Target, a MarR family protein from Micrococcales: MSNREEHLLSVLRVAAEAQSQLESALRPLDLTVDGWRVLMTIRAAPGASMAEVIEALVIPASSATRVVDGLVDLGAVFRTPAPEDRRRVTLRLSAEGVRRLRRAQDVIRAIEPRDLGSPLPD

Starting binder, a nanobody: QVQLQESGGGVVGPGGSLRLACAFSGRGASSHIMAWFRQTPGEERDFVAAIGGTGTAKSYGDFVEGRFTITRDNAKNTVNLQMNFLKPEDTADYYCAAIGSSRPGSNGVYWGQGTQVTVSS

Predicted complex (target, then binder):
Amino acid sequence: MSNREEHLLSVLRVAAEAQSQLESALRPLDLTVDGWRVLMTIRAAPGASMAEVIEALVIPASSATRVVDGLVDLGAVFRTPAPEDRRRVTLRLSAEGVRRLRRAQDVIRAIEPRDLGSPLPD
Amino acid sequence: QVQLQESGGGVVGPGGSLRLACAFSGRGASSHIMAWFRQTPGEERDFVAAIGGTGTAKSYGDFVEGRFTITRDNAKNTVNLQMNFLKPEDTADYYCAAIGSSRPGSNGVYWGQGTQVTVSS
């Protein structure tokens, strides 16, 4: 097995472990990993479009729409017309969305780097 | 399967202290994130504190304001929440949770049955 193949397998393993830890950490908050990723994206860029969310998450458009719809139903995200083009829709966090992100951050801070699949000293 | 049992709840006056304990057991329990949540009737559970498996990573909800300390003793299989300077707003059921997966693709959160804390004014 080549060094390139070993590296790719390691990357895939680390990603799977991170995904699993995030799923578990967010579960007490009734928040999916993709839901959290959408909230993070909108916080970083208030007024993001659906196209910007899809690009940031690298997921199918139908999946992004479903995640955003779920967050709207929870009252965490709302859609507004863009100020300069009322046919263009932007996404913003509600106060509830900000609160849900704060709770997610609190639980995620307790995840240790080694539990994300990173090699540990010793 | 992780099993959790809380203790240490009770009634205390404002400014008082309580120490909650959570006894945990089960395969892999020492590697789980251990957390405390609290709940008042009609509301969602709210985050209080969390501690990673080795005890080095800790996190607290903003309302804690330095009043609570979470600690972990894996030799005794316990997690403790020292609560100082208690306020009537801290009145709630307090739940211990074990958060983590024993394998990739598995999502598990285990909850205790809760212990009541009442801060009477």

MarR family proteins are bacterial transcription regulators, many of which bind DNA. Residues are numbered sequentially along each chain shown. The structures here are computed, and the changes in binding are a model's predictions; neither was measured.

The modelled site was mostly helical and rich in charge. On the target, Arg100, Arg102 and Arg103 formed salt bridges with the binder's framework acids Glu44, Asp62 and Asp46. Beside them, target Glu112 accepted a cluster of contacts from CDR2, where binder Thr54 and Thr56 hydrogen-bonded to it. Binder Ser59 reached the backbone of target Asp106.

The greasy contacts were spread more widely. Binder Ile33 in CDR1 and Ala57 in CDR2 packed against target Ala110. Phe37, Ile99, Val109 and Trp111 gathered around target Pro28, and Phe47 lay against target Asp106 and Val107. In CDR3, the backbone of binder Asn107 hydrogen-bonded to target Arg27.

Each candidate below was compared with the parent sequence, meaning the best design up to that point.

## Arg103→Tyr/Gly108→Ala

Both replacements fell in CDR3. In the parent sequence, Arg103 only grazed target Ser20, and Gly108 lay at the edge of target Ser24 and Arg27. Predicted affinity decreased greatly, so the starting design remained the parent sequence. The model settled on no reliable arrangement for this candidate, so there were no new contacts to interpret. The light contacts of the old residues do not explain so large a loss, and the two replacements cannot be separated.

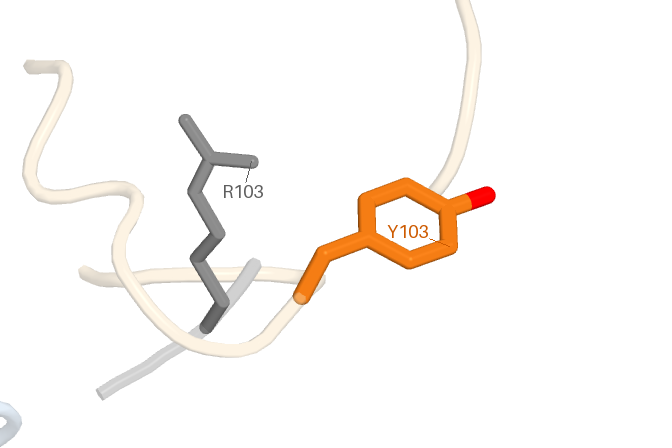
Arg103→Tyr on the binder, with the old side chain gray and the new one orange; target residues would be blue, but none is close enough to be drawn. Here and below, any dashes link polar atoms that lie close in one sampled model; some don't hold up in repeat predictions, and the text doesn't count them.

## Thr54→Tyr/Asn107→Trp

Thr54 in CDR2 hydrogen-bonded to target Glu112 through both its backbone and its side chain, and also packed against it. Asn107 in CDR3 held target Arg27 through its backbone. With both replaced by large aromatic residues, the candidate was predicted to bind much worse, and the parent sequence was unchanged. Again the model gave no dependable placement. Bulk may have been the problem, but this candidate could not show at which position.

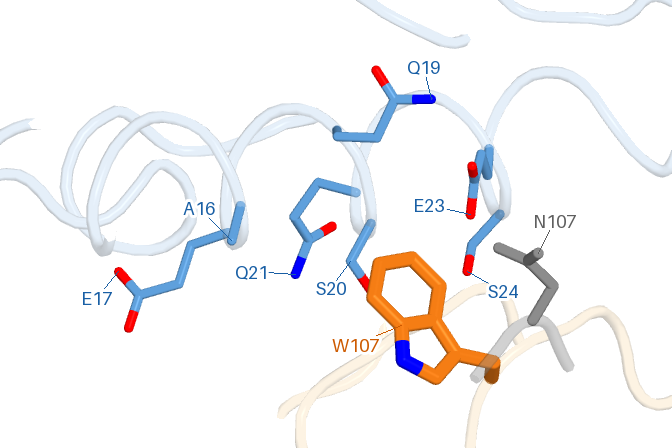
Asn107→Trp, with the variant laid onto the earlier design's pose near target Glu17, Ser20, Gln21 and Ser24.

## Gly53→Ser/Ser101→Gly

Gly53 in CDR2 came close to target Glu112 without a firm contact, while Ser101 in CDR3 lightly touched target Ser20 and Ser24. This pair was predicted to bind better and became the parent sequence. Ser53 now hydrogen-bonded to target Asp115, whereas Gly101 had no steady contact with the target; Phe37 also lost its packing on target Leu29. The added hydroxyl at position 53 offered a plausible reason for the gain, but the pair was tested together, so the credit stayed shared.

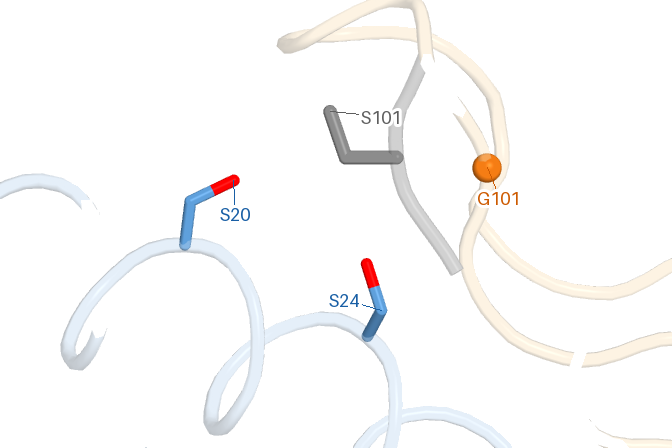
Ser101→Gly on the binder, beside target Ser20 and Ser24.

## Ile33→Met/Ala57→Ser

Ile33 packed on target Ala110 and Ile111, and Ala57 packed on Ala110. Predicted affinity increased, and this candidate was carried forward as the parent sequence. Met33 kept the same two partners, as expected when one greasy side chain replaces another. Ser57 still packed on Ala110, and its backbone now hydrogen-bonded to target Glu112. That extra bond may have contributed, though nothing here separated the two replacements.

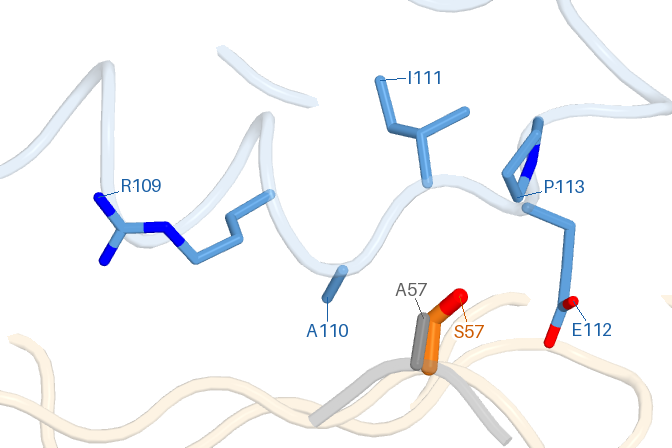
Ala57→Ser on the binder, near target Arg109, Ala110, Ile111 and Glu112.

## Gly55→Leu

Gly55, in the CDR2 loop, sat at the margin of target Glu112. As a single replacement, leucine was predicted to bind worse, and the parent sequence stayed in place. Leu55 made no better contact with Glu112, and the neighboring Thr56 lost its backbone hydrogen bond to that residue. A bulky, greasy side chain is probably a poor companion for a charged glutamate.

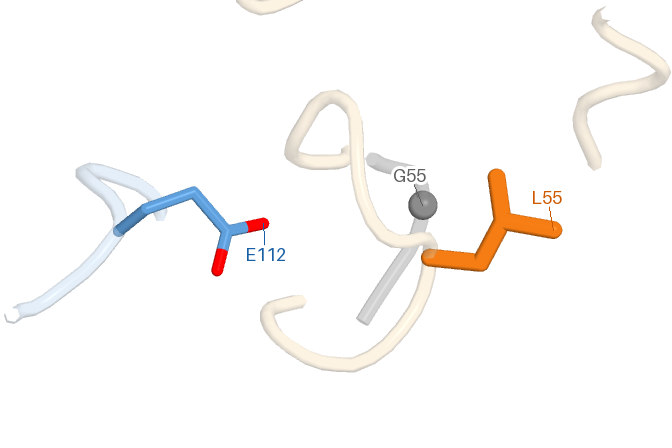
Gly55→Leu on the binder, facing target Glu112.

## Gly101→Arg

Position 101 was occupied by the glycine introduced earlier, which merely brushed target Gln21. With arginine there, predicted affinity increased, and the candidate became the parent sequence. Arg101 packed across target Glu17, Ser20 and Gln21, and its side chain hydrogen-bonded to the backbone of Asp115. Nearby, the backbone of Gly100 gained hydrogen bonds to target Gln21 and Ser24, and Ser53 added one to Glu112. The likely reason is that a long, positively charged side chain filled space that glycine left empty, close to acidic target residues.

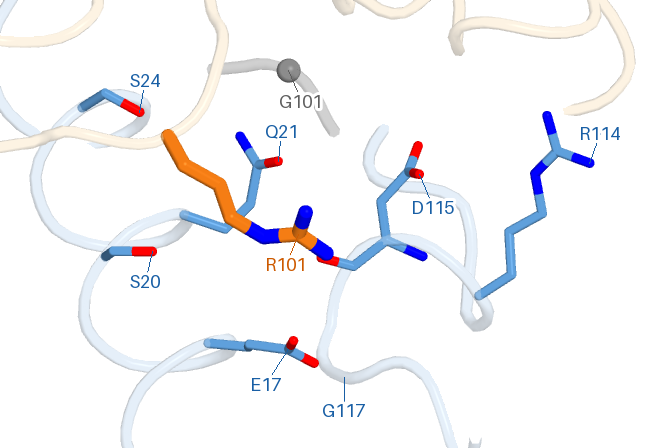
Gly101→Arg, with the old binder laid onto the new pose, near target Glu17, Ser20, Gln21 and Asp115.

## Gly55→Leu/Gly108→Arg

In the updated parent sequence, the backbone of Gly55 hydrogen-bonded to target Glu112, while Gly108 lay loosely against target Ser24. This combination was predicted to bind much worse, and the parent sequence was retained. Arg108 did gain a backbone hydrogen bond to Ser24. Around Leu55, however, the backbone bonds of residues 55 and 56 to Glu112 disappeared, and Ser53 exchanged its side-chain bonds to Glu112 and Asp115 for a backbone bond to Glu112. Leucine at 55 had already looked unfavorable alone; how much Arg108 added to the loss remained unclear.

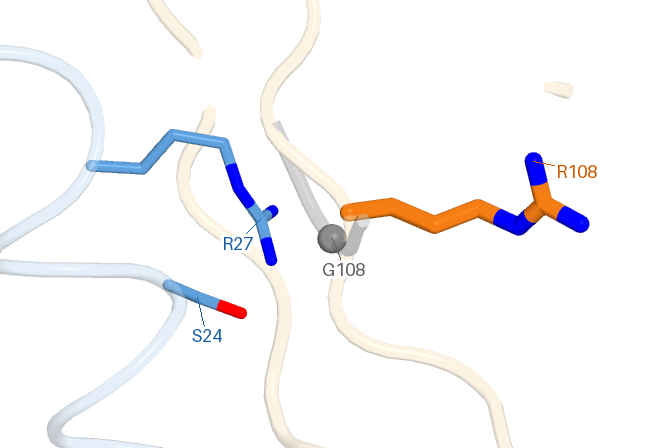
Gly108→Arg on the binder, near target Ser24 and Arg27.

## Ile99→Ser/Asn107→Tyr

Ile99 packed on target Ser24 and Ala25, while Asn107 both packed on target Arg27 and hydrogen-bonded to it through its backbone. Predicted affinity decreased sharply, leaving the parent sequence as it was. The binder was modelled in a different position, with Ser99 contacting target Arg79 and Pro81, and Tyr107 packing on Arg79 and Val89. Losing a greasy anchor at 99 and adding bulk at 107 could each have disturbed the original placement, but their effects were not separated.

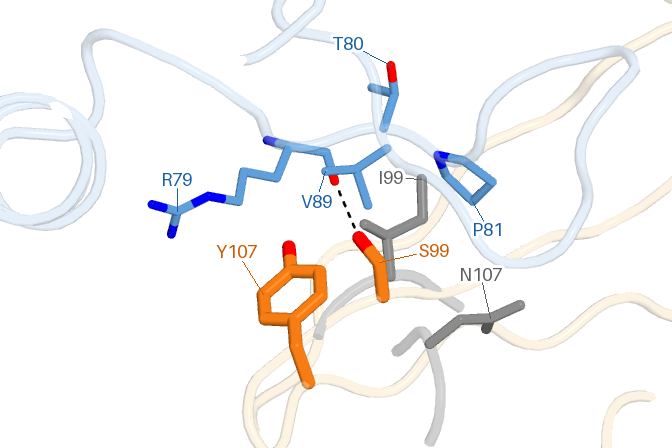
Ile99→Ser/Asn107→Tyr, with the old binder laid onto the new pose, near target Arg79, Thr80, Pro81 and Val89.

## Arg101→Ala/Val109→Thr

Arg101 spanned target Glu17, Ser20 and Gln21 and bonded to the backbone of Asp115. Val109 packed on target Ser24, Arg27 and Pro28. The double replacement was predicted to bind worse, so both original residues stayed in the parent sequence. Ala101 and Thr109 kept only weak contacts, and bonds from Ser53 to Glu112 and from Gly100 to Gln21 were lost. The short alanine could not replace arginine's reach or charge, a likely part of the loss, though Thr109 may have shared in it.

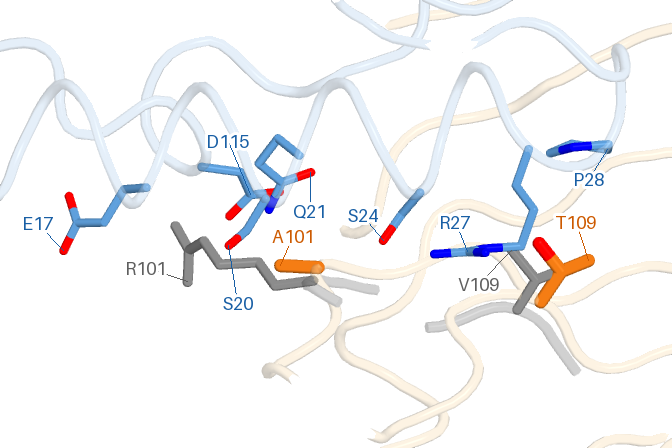
Arg101→Ala/Val109→Thr on the binder, near target Glu17, Ser20, Gln21, Pro28 and Asp115.

## Thr54→Val

Thr54 used its backbone and its hydroxyl to hydrogen-bond to target Glu112, and packed there as well. Valine, similar in size but without the hydroxyl, left predicted affinity about the same; the parent sequence did not change. Val54 kept the packing and the backbone bond. Ser57 gained two hydrogen bonds to Glu112 while Ser53 lost one, so rearranged neighbors may have covered for the missing hydroxyl.

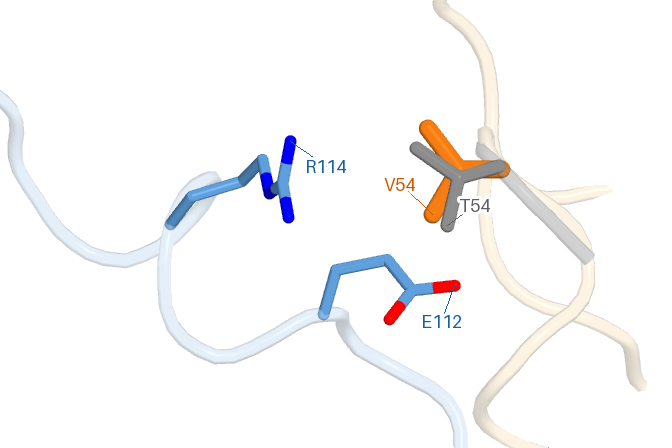
Thr54→Val on the binder, near target Glu112 and Arg114.

## Gly55→Asn/Ser57→Pro

Gly55 bonded to target Glu112 through its backbone, and Ser57 packed on target Ala110. With both replaced, predicted affinity was essentially level, and the parent sequence stood. Asn55 made only slight contact with Glu112, while Pro57 packed on both Ala110 and Glu112. Thr56 lost its two bonds to Glu112, and Ser53 lost its bond to Asp115 but gained a backbone bond to Glu112. The added packing may have offset some losses, though the contacts do not fully explain the balance.

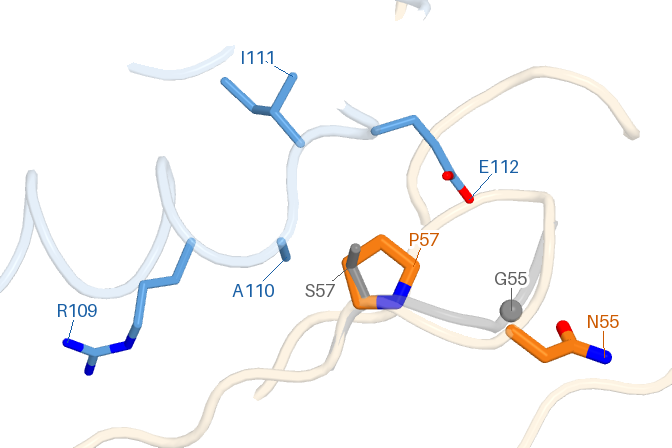
Gly55→Asn/Ser57→Pro on the binder, near target Arg109, Ala110, Ile111 and Glu112.

## Ser59→Thr

The side chain of Ser59 hydrogen-bonded to the backbone of target Asp106 and to Arg109. Threonine at this position brought no clear change in predicted affinity, and serine remained in the parent sequence. Thr59 kept the Asp106 bond and packed on Asp106, Arg109 and Ala110, but lost the hydrogen bond to Arg109. Since threonine also carries a hydroxyl, the preserved polar contact and extra packing probably balanced the lost bond.

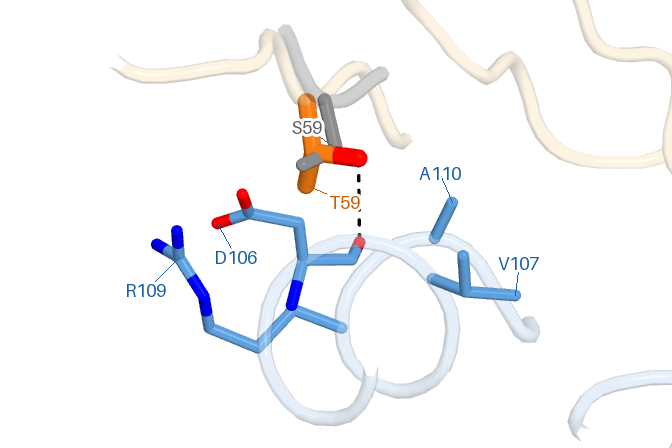
Ser59→Thr on the binder, near target Asp106, Val107, Arg109 and Ala110.

## Ser53→Ala/Arg101→Ser

Ser53 hydrogen-bonded to target Glu112 and Asp115, while Arg101 covered target Glu17, Ser20 and Gln21 and reached the backbone of Asp115. Together, the replacements were predicted to bind worse, and the parent sequence was kept. Ala53 retained only a backbone bond to Glu112. Ser101 made faint contacts, and neighboring Ser102 lost its hydrogen bonds to the backbone of Ser20. Loss of arginine's length and charge was a reasonable suspect, but this candidate alone could not separate it from the change at 53.

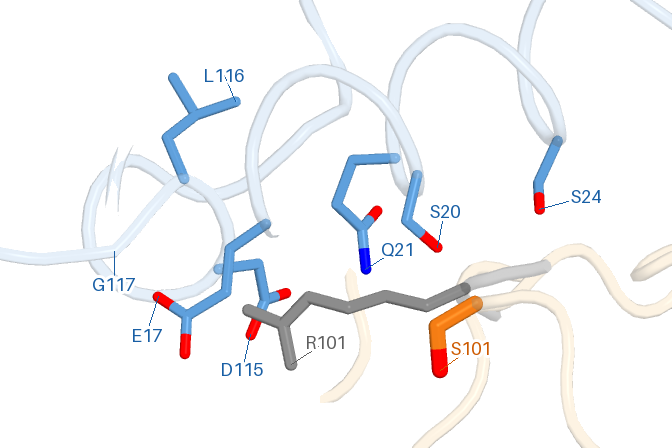
Arg101→Ser on the binder, near target Glu17, Ser20, Gln21 and Asp115.

## Met33→Leu/Thr54→Asn

Met33 packed on target Ala110 and Ile111; Thr54 packed on Glu112 and hydrogen-bonded to it twice. The pair scarcely moved predicted affinity, so the parent sequence carried on unchanged. Leu33 preserved both greasy contacts. Asn54 kept its packing but lost both hydrogen bonds, as Ser57 gained two to the same glutamate; Ser53 and Gly55 each lost one. Similar greasy character at 33 and shifting bonds around Glu112 fit the near-neutral result.

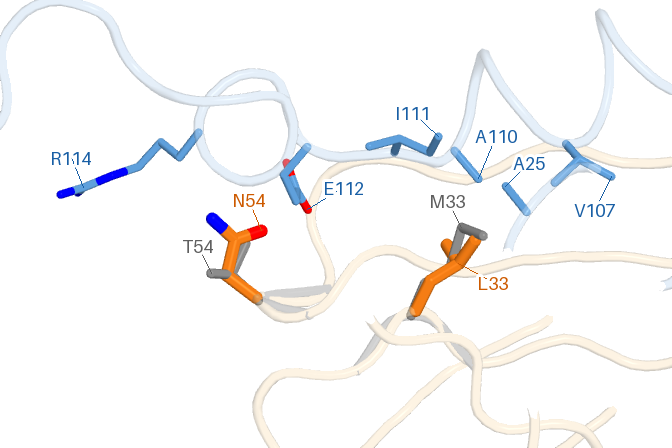
Met33→Leu/Thr54→Asn on the binder, near target Ala110, Ile111 and Glu112.

## Gly52→His

Gly52 in CDR2 passed close to target Ala110 and Glu112 without a strong contact. Histidine was predicted to bind much worse, and the glycine was retained in the parent sequence. His52 actually packed on Glu112 and Asp115 and hydrogen-bonded to Asp115. In exchange, Ser53 lost its bonds to both acids, and Thr54 lost its backbone bond to Glu112. The larger side chain probably displaced contacts that the loop already made well.

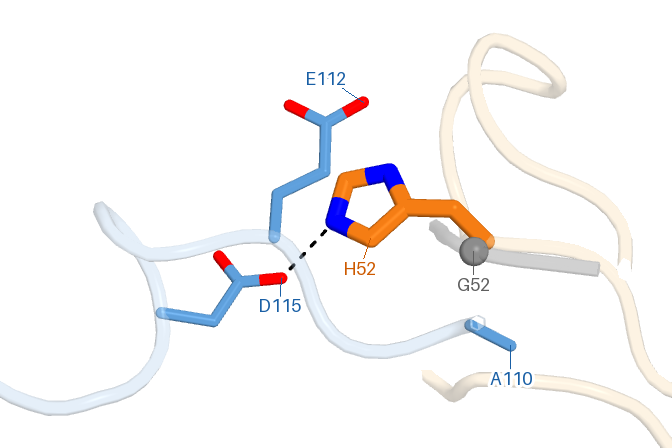
Gly52→His on the binder, near target Ala110, Glu112 and Asp115.

## Gly100→His/Val109→Gln

The backbone of Gly100 hydrogen-bonded to target Gln21 and Ser24, and Val109 packed on Ser24, Arg27 and Pro28. Predicted affinity fell by a large margin, and neither replacement entered the parent sequence. His100 lost the Gln21 bond, while Gln109 no longer packed on Ser24. Added bulk at 100 and a polar side chain in a partly greasy pocket were both possible causes, but they were not tested apart.

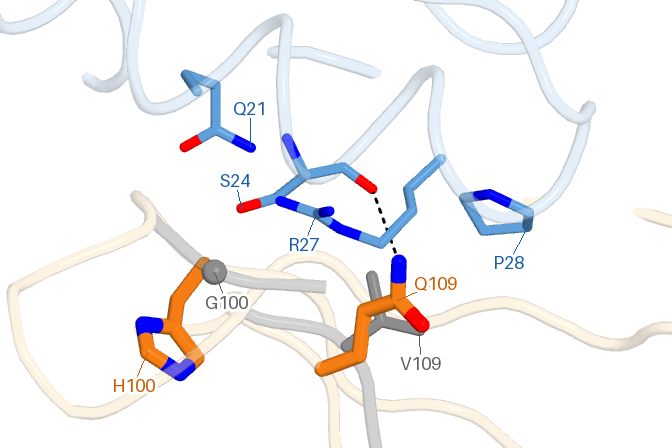
Gly100→His/Val109→Gln on the binder, near target Gln21, Ser24, Arg27 and Pro28.

## Ser53→Ala

Here the replacement at 53 stood alone, removing the hydroxyl that bonded to target Glu112 and Asp115. Predicted affinity held steady, and the parent sequence was not replaced. Ala53 bonded to Glu112 through its backbone, and Ser59 gained packing on Arg109, though Thr56 lost a backbone bond. These shifts may have compensated. Set beside the earlier pair with Arg101→Ser, the result suggested that losing Arg101 accounted for most of that pair's predicted decrease.

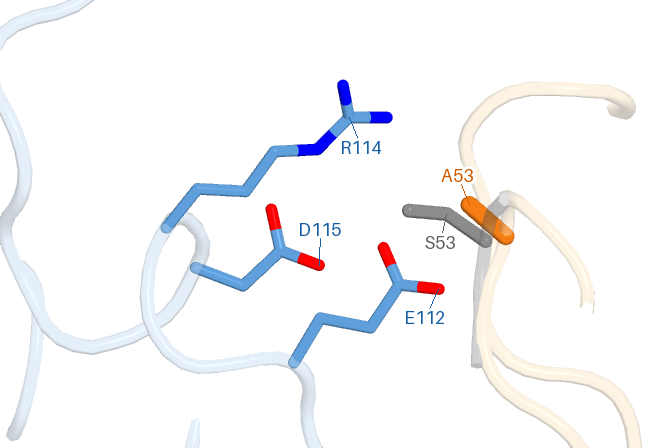
Ser53→Ala on the binder, near target Glu112, Arg114 and Asp115.

## Ser53→His/Thr56→Tyr

Ser53 bonded to target Glu112 and Asp115, and Thr56 bonded to Glu112 through both backbone and side chain. Predicted affinity again stayed about the same, with no change to the parent sequence. His53 packed on Glu112 and kept a hydrogen bond to Asp115, while Tyr56 hardly met Glu112. Gly55 lost its backbone bond, but Arg101 formed a salt bridge with Asp115. That new pairing of opposite charges may have balanced the losses.

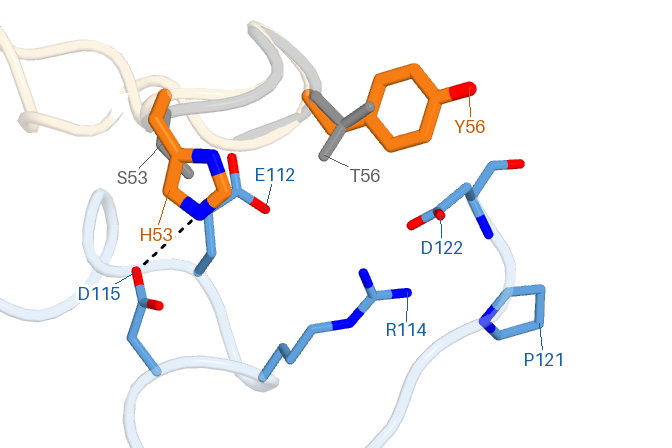
Ser53→His/Thr56→Tyr on the binder, near target Glu112, Arg114 and Asp115.

## The resulting design

The overall best was the parent sequence established by Gly101→Arg. Relative to the start, it carried Ile33→Met, Gly53→Ser, Ala57→Ser and Ser101→Arg, and its predicted affinity was far higher.

Final binder: QVQLQESGGGVVGPGGSLRLACAFSGRGASSHMMAWFRQTPGEERDFVAAIGSTGTSKSYGDFVEGRFTITRDNAKNTVNLQMNFLKPEDTADYYCAAIGRSRPGSNGVYWGQGTQVTVSS

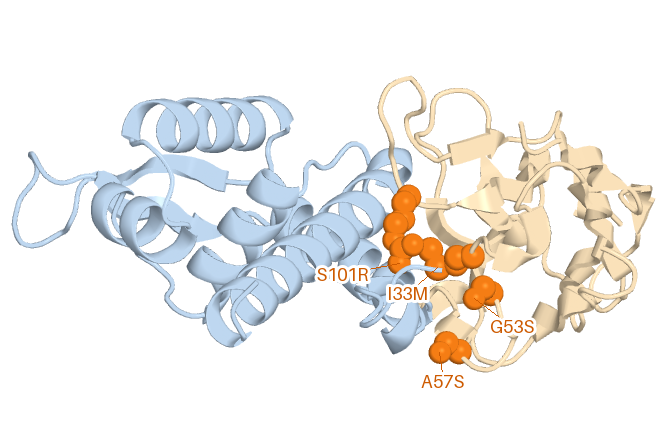
The whole final complex, with the target pale blue, the binder pale orange and the side chains that differ from the start shown as orange spheres.

## What this target wants from a binder

The predictions favored a long, positive side chain at binder position 101, near target Glu17 and Asp115. Arginine improved on glycine, while alanine and serine accompanied losses; the serine result was the clearer, because Ser53→Ala alone was neutral.

Around target Glu112, the predictions favored a compact CDR2 loop. Gly52 should stay small, since histidine was strongly unfavorable. At 55, leucine should be avoided, although asparagine was tolerated alongside Pro57. Positions 53, 54 and 59 were more forgiving: serine, alanine and perhaps histidine suited 53; threonine, valine and perhaps asparagine suited 54; serine or threonine suited 59. Hydrogen bonds here often moved between neighbors, so losing one did not reliably predict weaker binding.

Position 33 favored a medium-sized greasy side chain against target Ala110 and Ile111. Greasy residues at 99 and 109 also looked sensible near target Ser24, Ala25 and Pro28, but their replacements were always tested in pairs. The same doubt applies to keeping glycine at 100 and 108 and avoiding large aromatics at 107.

Finally, binder Glu44, Asp46 and Asp62 matched the target's arginines by charge, while Phe37, Phe47 and Trp111 supplied greasy contacts. None of these was varied, so keeping them is a reasonable inference from the modelled interface, not a tested preference.